The site considered here on Xaa-Pro dipeptidase posed a problem of mixed chemistry: acidic, basic and nonpolar groups lay close together across helices and loops. A binder covering such a surface has to repay the cost of stripping water from its polar groups.

Target sequence: MSGDYADKCFEIGFEYANSERTETDVVAKIEYEMKRMGVPQMSFETIVLSGARAANPHGMPEDVKIQDNKLLLFDLGVMKNGYASDATRTISIGKPSDFDADIHKIVLEAQMAAMDFVKPGVSALEIDKVARDVITKAGYGEYFVHRLGHGIGMDVHEFPSIGGSEDIIIEEGMCFSDEPGIYIPGKVGVRIEDCLYVTETGCEPLTKTNKELMIF

Starting minibinder, 91 residues: MSREERARLRAILEILYDADIAVQRLYGYVYAEATGVPIKGIDEENEEEAKAYRELARILAENPEESTKALYKIIDILEELIYEVERLLRQ

A model of the two together, with the target as the first chain:
């Protein structure tokens, strides 16, 4: 339910974003359209970050122009029926460099590897390790500077933590984010995130927006 | 809370974010060294800082289990402090 609105946010943002607009122009468009659709509250402040500005994992959008031939990171979610959503996609505005495209490919591979590993009975620490190993094997482990994910429900950040010092065994019905990232200061930042609902035999992503690198 | 107190909390939060990122990056270096995976050389704006991280990580990786455990204890403390400051700023 709240994931469907997150998918709509991406649709709106991808269509509206270009180098004539600022990061905050795109944020404003997304949130305006959500309010018009009867979704008055985002689950957290909408993030749109162009180029090297996405290399700050805590970056916030500013009144700066979106760059051509650079990646554009969207991190967003809405509140619906008391539940939060949280999803991240990174796209390209114009043709990306081979380097930027390769970073995106590695992050996607890590995100998919973690998602494919999730099922009841596995360790949260092992889920983090699966994604971290993909990024580390590619040579960029030093730039994956946060835990893989966190629980989500009525709050955007809940138990369990995916990664860290404490191990948790995943159970059917749990919901948590799977959000690997690579953040290279001054160059590029990529995060790709779905929240996953644990089923009897695996998991289902709550958002459906294409995770492959789309070029606009 | 006063505007001045809020501004000071935001400044503290930025310091904690920077510290957390730095320790997480060091953890990533140690993790890679411990697994025997070559670290790519990336030209960075602050090459001397990057070299310092890599040199420290090489030393820490001589005892990888103890080092990664210690680094994650530091990360846990930093994240607890970050969450508390964020909580105060939301009030």
């Amino acid at each position: 339910m709240s994931g469907d609105y997150a998918d709509k946010c991406f649709e709106i943002g991808f269509e509206y974003a270009n180098s004539e607009r600022t990061e905050t122009d795109v944020v404003a468009k997304i949130e305006y359209e959500m309010k018009r659709m009867g979704v008055p509250q985002m689950s957290f402040e909408t993030i749109v970050l162009s180029g090297a500005r996405a290399a700050n994992p805590h970056g916030m959008p500013e009144d700066v122009k979106i760059q051509d031939n650079k990646l554009l990171l969207f991190d967003l979610g809405v509140m619906k029926n008391g539940y939060a959503s949280d999803a991240t996609r990174t796209i390209s505005i114009g043709k990306p460099s081979d380097f930027d495209a390769d970073i995106h490919k590695i992050v996607l591979e890590a995100q998919m590897a973690a998602m494919d590993f999730v099922k009841p009975g596995v360790s949260a620490l092992e889920i983090d390790k699966v994604a971290r190993d993909v990024i580390t094997k590619a040579g960029y482990g030093e730039y994956f500077v946060h835990r893989l994910g966190h629980g989500i429900g009525m709050d955007v950040h809940e138990f369990p933590s995916i990664g860290g010092s404490e191990d948790i065994i995943i159970e059917e019905g749990m919901c948590f984010s799977d959000e690997p990232g690579i953040y290279i200061p001054g160059k590029v930042g990529v995060r790709i995130e779905d929240c996953l609902y644990v089923t009897e035999t695996g998991c289902e992503p709550l958002t459906k927006t294409n995770k492959e690198l789309m070029i606009f | 809370m006063s505007r001045e107190e809020r501004a000071r909390l935001r400044a503290i939060l930025e310091i904690l974010y920077d510290a957390d990122i730095a320790v997480q990056r060091l953890y990533g270096y140690v993790y890679a060294e411990a697994t025997g995976v070559p670290i790519k050389g990336i030209d960075e704006e602050n090459e001397e800082e990057a070299k310092a991280y890599r040199e420290l990580a090489r030393i820490l990786a001589e005892n990888p289990e103890e080092s990664t455990k210690a680094l994650y204890k530091i990360i846990d403390i930093l994240e607890e402090l970050i969450y508390e400051v964020e909580r105060l700023l939301r009030q």

Every structure below, and every gain, loss or absence of change in binding, was estimated by computation rather than measured.

## Step 1: Y17L and I42S

With Y17L and I42S, predicted binding weakened sharply, and neither was kept. Binder Tyr17, in helix 1, had rested against target His58, and loop residue Ile42 against target Tyr140 and Lys187. Smaller side chains may have forfeited this packing, but the variant could not be placed reliably on the target.

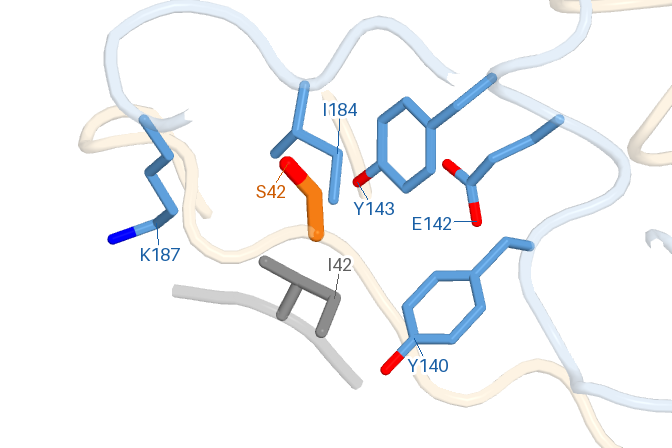
I42S overlaid on the earlier pose near target Tyr140 and Lys187, with the old side chain gray, the new one orange and target residues blue. In every panel, a dashed line is a polar contact in that particular model; some don't hold up in repeat predictions, and the text doesn't count them.

## Step 2: I39T and K40V

With I39T and K40V in its loop, the modelled binder appeared to underperform the starting design. Thr39 leaned on target Glu142, which isoleucine had only grazed, while Val40 kept lysine's packing against target Gly139 and Tyr140 and added a backbone hydrogen bond. These contacts did not explain the decline, and the pair was dropped.

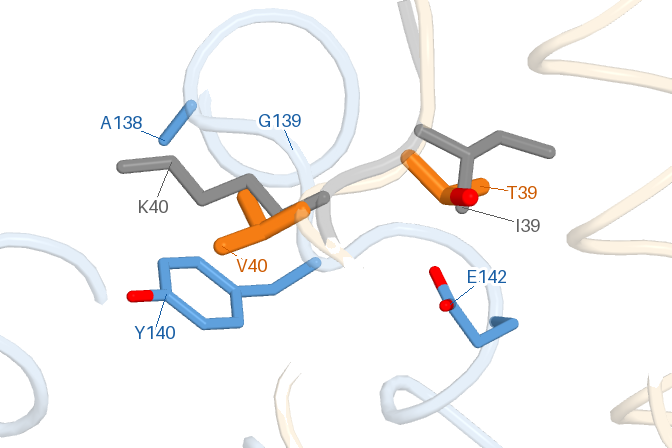
K40V and I39T beside target Gly139, Tyr140 and Glu142.

## Step 3: I21M and R25K

The predicted interaction of the I21M and R25K variant lost strength, so the starting design stood. In helix 1, Met21 preserved isoleucine's contacts with target Pro57, His58 and Val145. Lys25, however, lacked arginine's salt bridge to target Glu142 and hydrogen bond to Tyr143, suggesting that charge alone could not replace the guanidinium group.

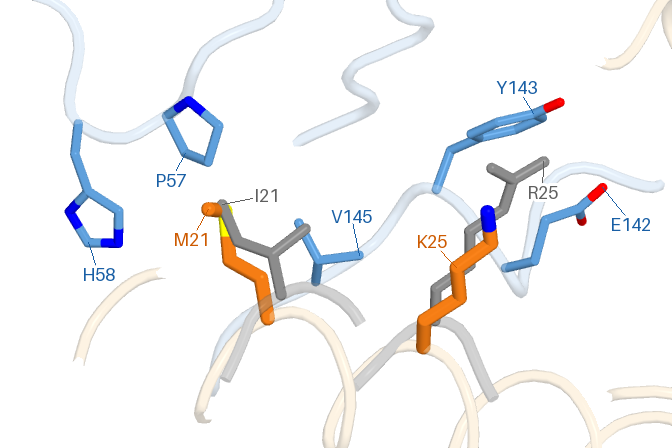
I21M and R25K with target Pro57, His58, Glu142, Tyr143 and Val145.

## Step 4: Q24W and T35N

The effect of Q24W and T35N on computed binding was favorable, and both helix 1 edits were carried forward. Gln24 had lain against target Val145 and His146; tryptophan also reached Arg132 and Arg147, and an indole ring suits the flat faces of arginines. Asn35 lost threonine's marginal contact with target Thr136, making Trp24 the likelier contributor, although it was not tested alone.

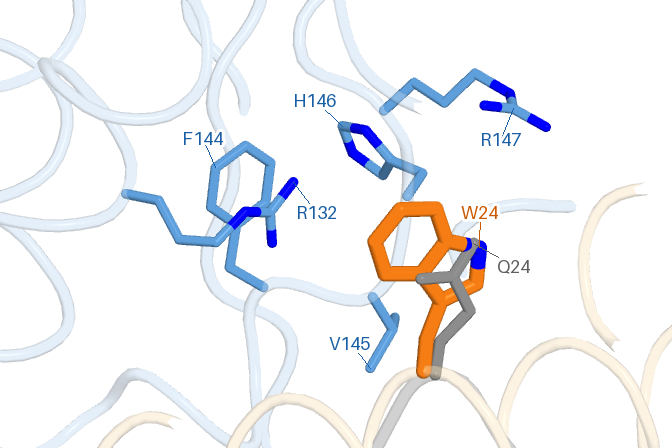
Q24W among target Arg132, Val145, His146 and Arg147.

## Step 5: W24Y and Y72H

Carrying W24Y and Y72H, the binder was predicted to bind much like the best design so far, which was retained. Tyr24 gave up packing against the target arginines but hydrogen-bonded to the Arg147 backbone. In helix 3, His72 kept tyrosine's contact with target Gly164, reached Ser165 and bonded to the Gly163 backbone. Gains and losses may have cancelled.

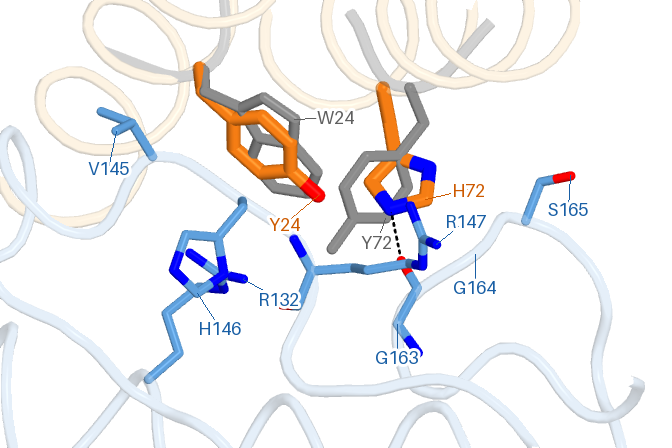
W24Y and Y72H near target Arg132, Arg147, Gly163 and Ser165.

## Step 6: G28H and Y31Q

With G28H and Y31Q, modelled binding weakened, and both helix 1 edits were discarded. His28 pressed against target Gly141 and Glu142, which glycine had scarcely touched. Gln31 lost tyrosine's hydrogen bonds to target Lys129 and Asp133 and its packing against Thr136. The binder shifted, perhaps through crowding, lost anchoring or both.

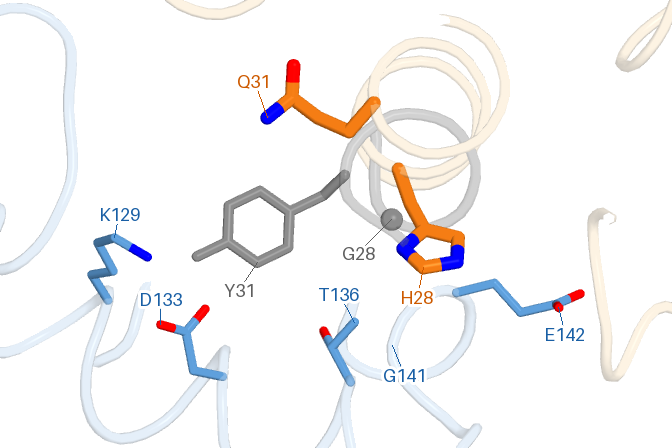
G28H and Y31Q with target Lys129, Asp133, Gly141 and Glu142.

## Step 7: I39T and Y72A

With I39T and Y72A in place, the binder was predicted to outbind the best design so far, and replaced it. Thr39 hydrogen-bonded to target Glu142, and the binder's loop gained backbone bonds from Gly41 to Glu142 and from Ile42 to target Tyr143. Ala72 touched target Ser165 as well as Gly164. Since I39T had accompanied a loss in step 2, any benefit from it probably depended on context.

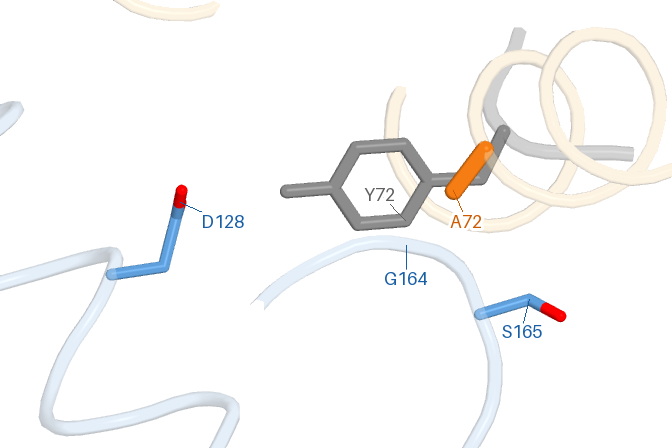
Y72A beside target Gly164 and Ser165.

## Step 8: I21W and T39Y

The computed interaction of the I21W and T39Y variant lost strength, and it was set aside. Trp21 exchanged target His58 for Pro185, while Tyr39 only brushed target Glu142. The loop's newly gained backbone bonds disappeared, suggesting that bulkier side chains disturbed its seating.

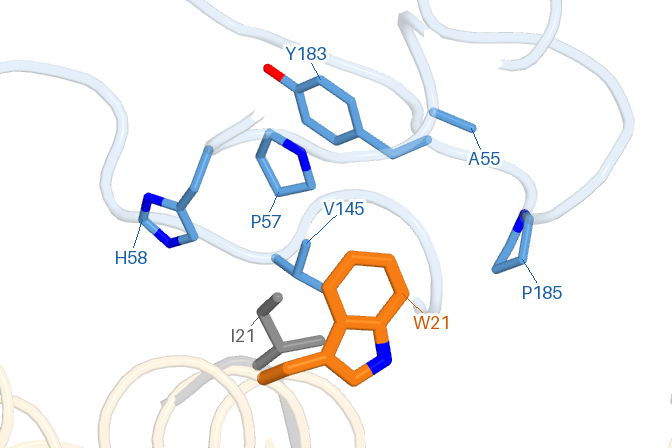
I21W near target Pro57, His58, Val145 and Pro185.

## Step 9: P38A and I75A

P38A and I75A had a favorable effect on predicted binding and were adopted. Before and after, loop position 38 hardly met target Gly139, and helix 3 position 75 hardly met target Arg147. Binder Tyr31 gained packing against target Lys129, but Arg25 and Thr39 lost their polar bonds to target Glu142, so the contacts left the improvement unexplained.

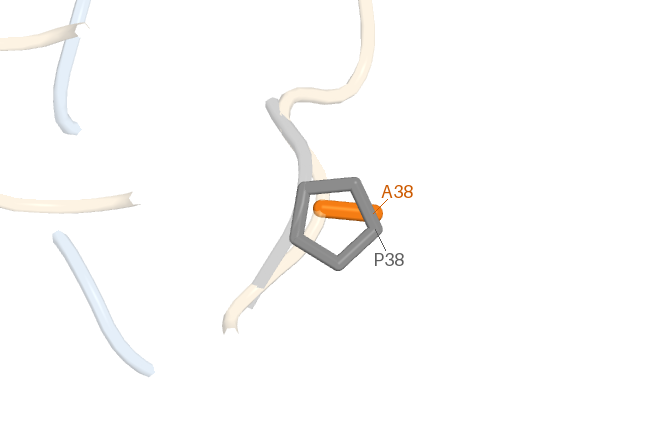
P38A, with no target residue near enough to be drawn.

## Step 10: W24F and G41F

Given W24F and G41F, the binder was expected to hold the target more loosely, and neither edit survived. Phe24 no longer reached target Arg132, and Phe41 lost glycine's backbone bond to target Glu142. Binder Asp43 also lost its hydrogen bonds to target Tyr143, possibly because the loop needed glycine's conformational freedom.

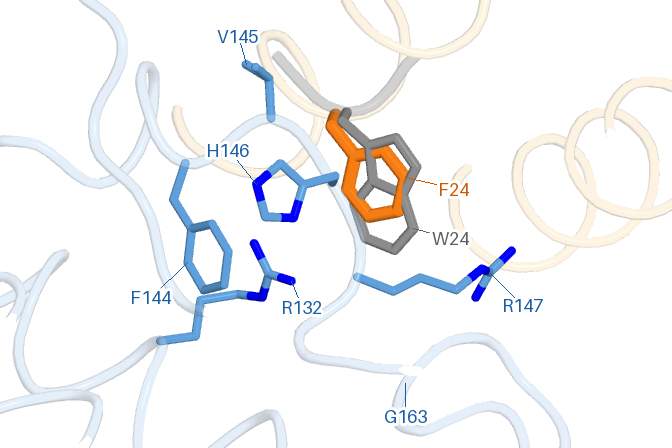
W24F with target Arg132, Val145, His146 and Arg147.

## Step 11: W24D and A72Q

With W24D and A72Q, predicted binding weakened, and the pair was rejected. Of tryptophan's partners, Asp24 retained only target Val145, forming no salt bridge with the nearby arginines. Gln72 added packing against target Gly164 and a bond to the Gly163 backbone, apparently too little to compensate.

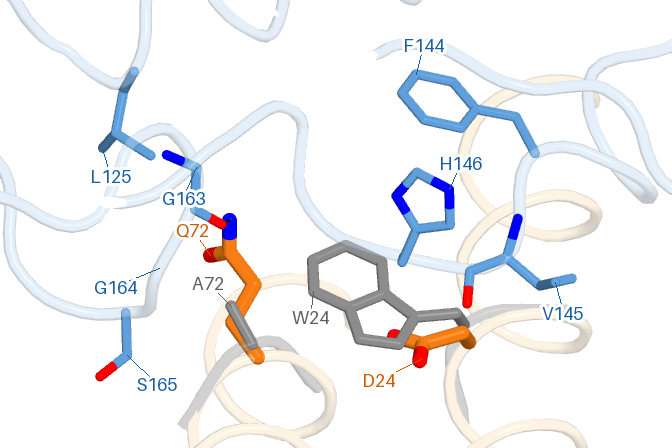
W24D and A72Q near target Val145, Gly163, Gly164 and Ser165.

## Step 12: G28K and A72P

With G28K and A72P in place, the modelled binder fell far short of the best design so far and was abandoned. Lys28 reached target Arg132, Thr136 and Gly141, but its binder neighbors Arg25, Tyr27 and Tyr31 each lost packing, consistent with crowding. Pro72 kept alanine's contact with target Ser165, although proline may have strained helix 3.

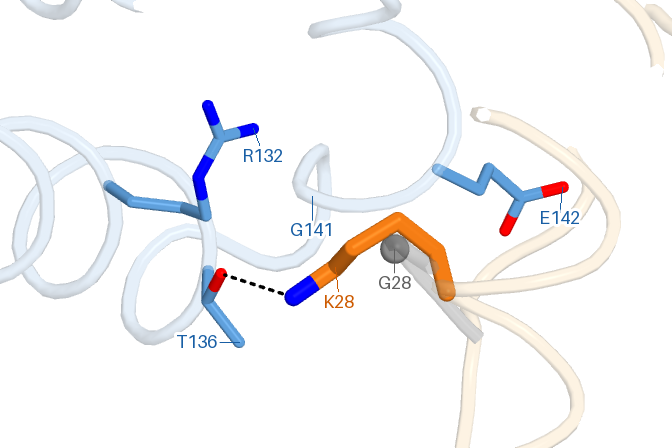
G28K among target Arg132, Thr136, Gly141 and Glu142.

## Step 13: G28Y and K40Q

The predicted interaction of the G28Y and K40Q variant lost much of its strength, and neither edit was kept. Tyr28 lay against target Gly141 and Glu142, while Gln40 lost lysine's hold on target Gly139 and Tyr140. Binder Ile21 also parted from target Pro57 and His58, as though the added ring had wedged helix 1 away.

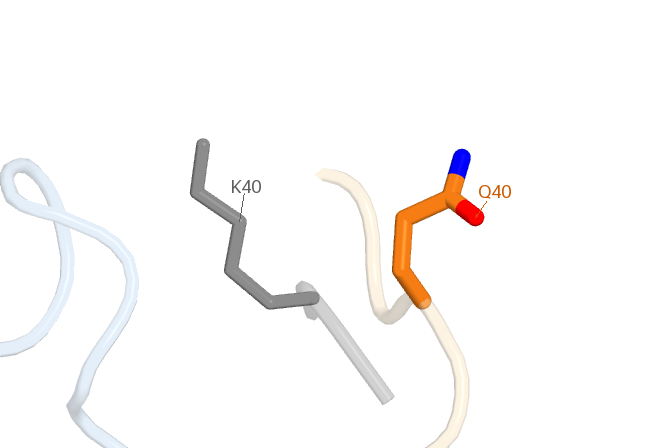
K40Q, with the old binder overlaid on the new pose and no target residue within drawing range.

## Step 14: Y31W and V37I

The effect of Y31W and V37I on computed binding was about neutral, and they were not adopted. Trp31 preserved most of tyrosine's packing and a hydrogen bond to target Asp133, plausibly because both side chains are aromatic donors. In the loop, Ile37 traded valine's contact with target Thr136 for Lys137.

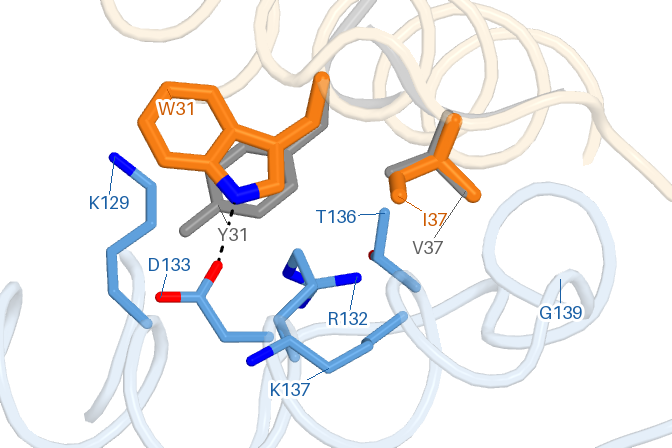
Y31W and V37I beside target Lys129, Asp133, Thr136 and Lys137.

## Step 15: Y31W and K73Y

Bearing Y31W and K73Y, the binder was predicted to bind about as tightly as the best design so far, which stayed in place. Tyr73, in helix 3, touched target Ser165 as lysine had. Trp31 here kept only target Lys129, while binder Val37 gained target Lys137; the contacts did not clearly explain this tolerance.

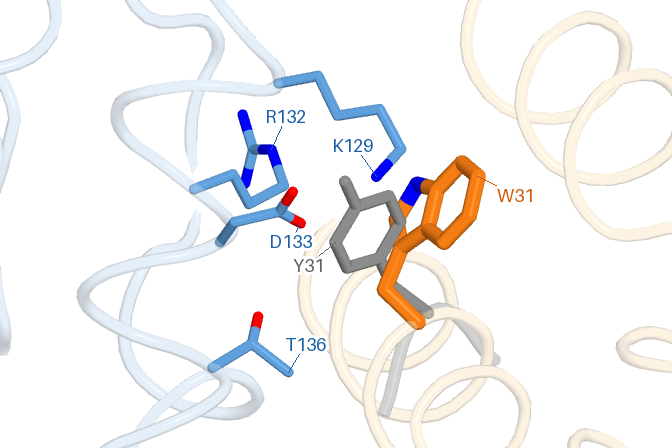
Y31W with target Lys129, Arg132, Asp133 and Thr136.

## What the predictions favored

The best design overall came from step 9, combined Q24W, T35N, P38A, I39T, Y72A and I75A, and was predicted to bind far better than the start, with a confidently modelled interface.

Final sequence: MSREERARLRAILEILYDADIAVWRLYGYVYAEANGVATKGIDEENEEEAKAYRELARILAENPEESTKALAKIADILEELIYEVERLLRQ

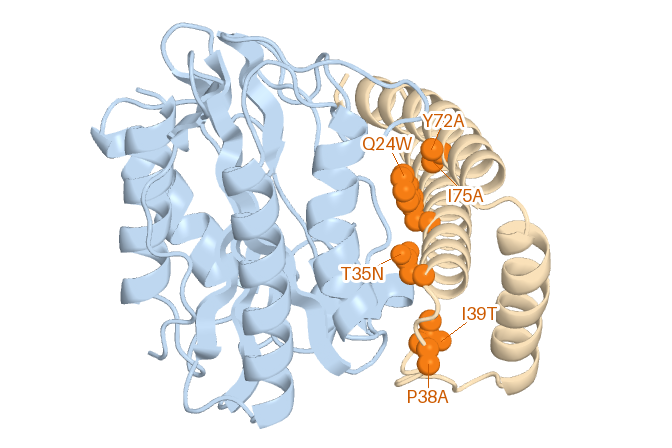
The final complex, with the target pale blue, the binder pale orange and side chains that differ from the start as orange spheres.

Because edits came in pairs, preferences at single positions remained inferences. On binder helix 1, the predictions favored a broad aromatic at position 24, spanning target Arg132 and Val145 to Arg147, and tyrosine or tryptophan at 31. Binder Tyr17 and Ile21 covered the patch around target His58, while Arg25 and Tyr29 met target Glu142.

In the binder's loop, the favored arrangement held Thr39, Lys40, Gly41, Ile42 and Asp43 against target Gly139 to Tyr143, largely through backbone hydrogen bonds. On helix 3, alanine sufficed at 72 and 75, while the acidic Asp76 and Glu79, never edited, paired with target Arg147.

The predictions argued most consistently against bulk at binder Gly28. They also disfavored variants with phenylalanine or aspartate at 24, glutamine at 31, replacements for Lys40, large rings at 21, 39 or 41, or smaller residues at both 17 and 42.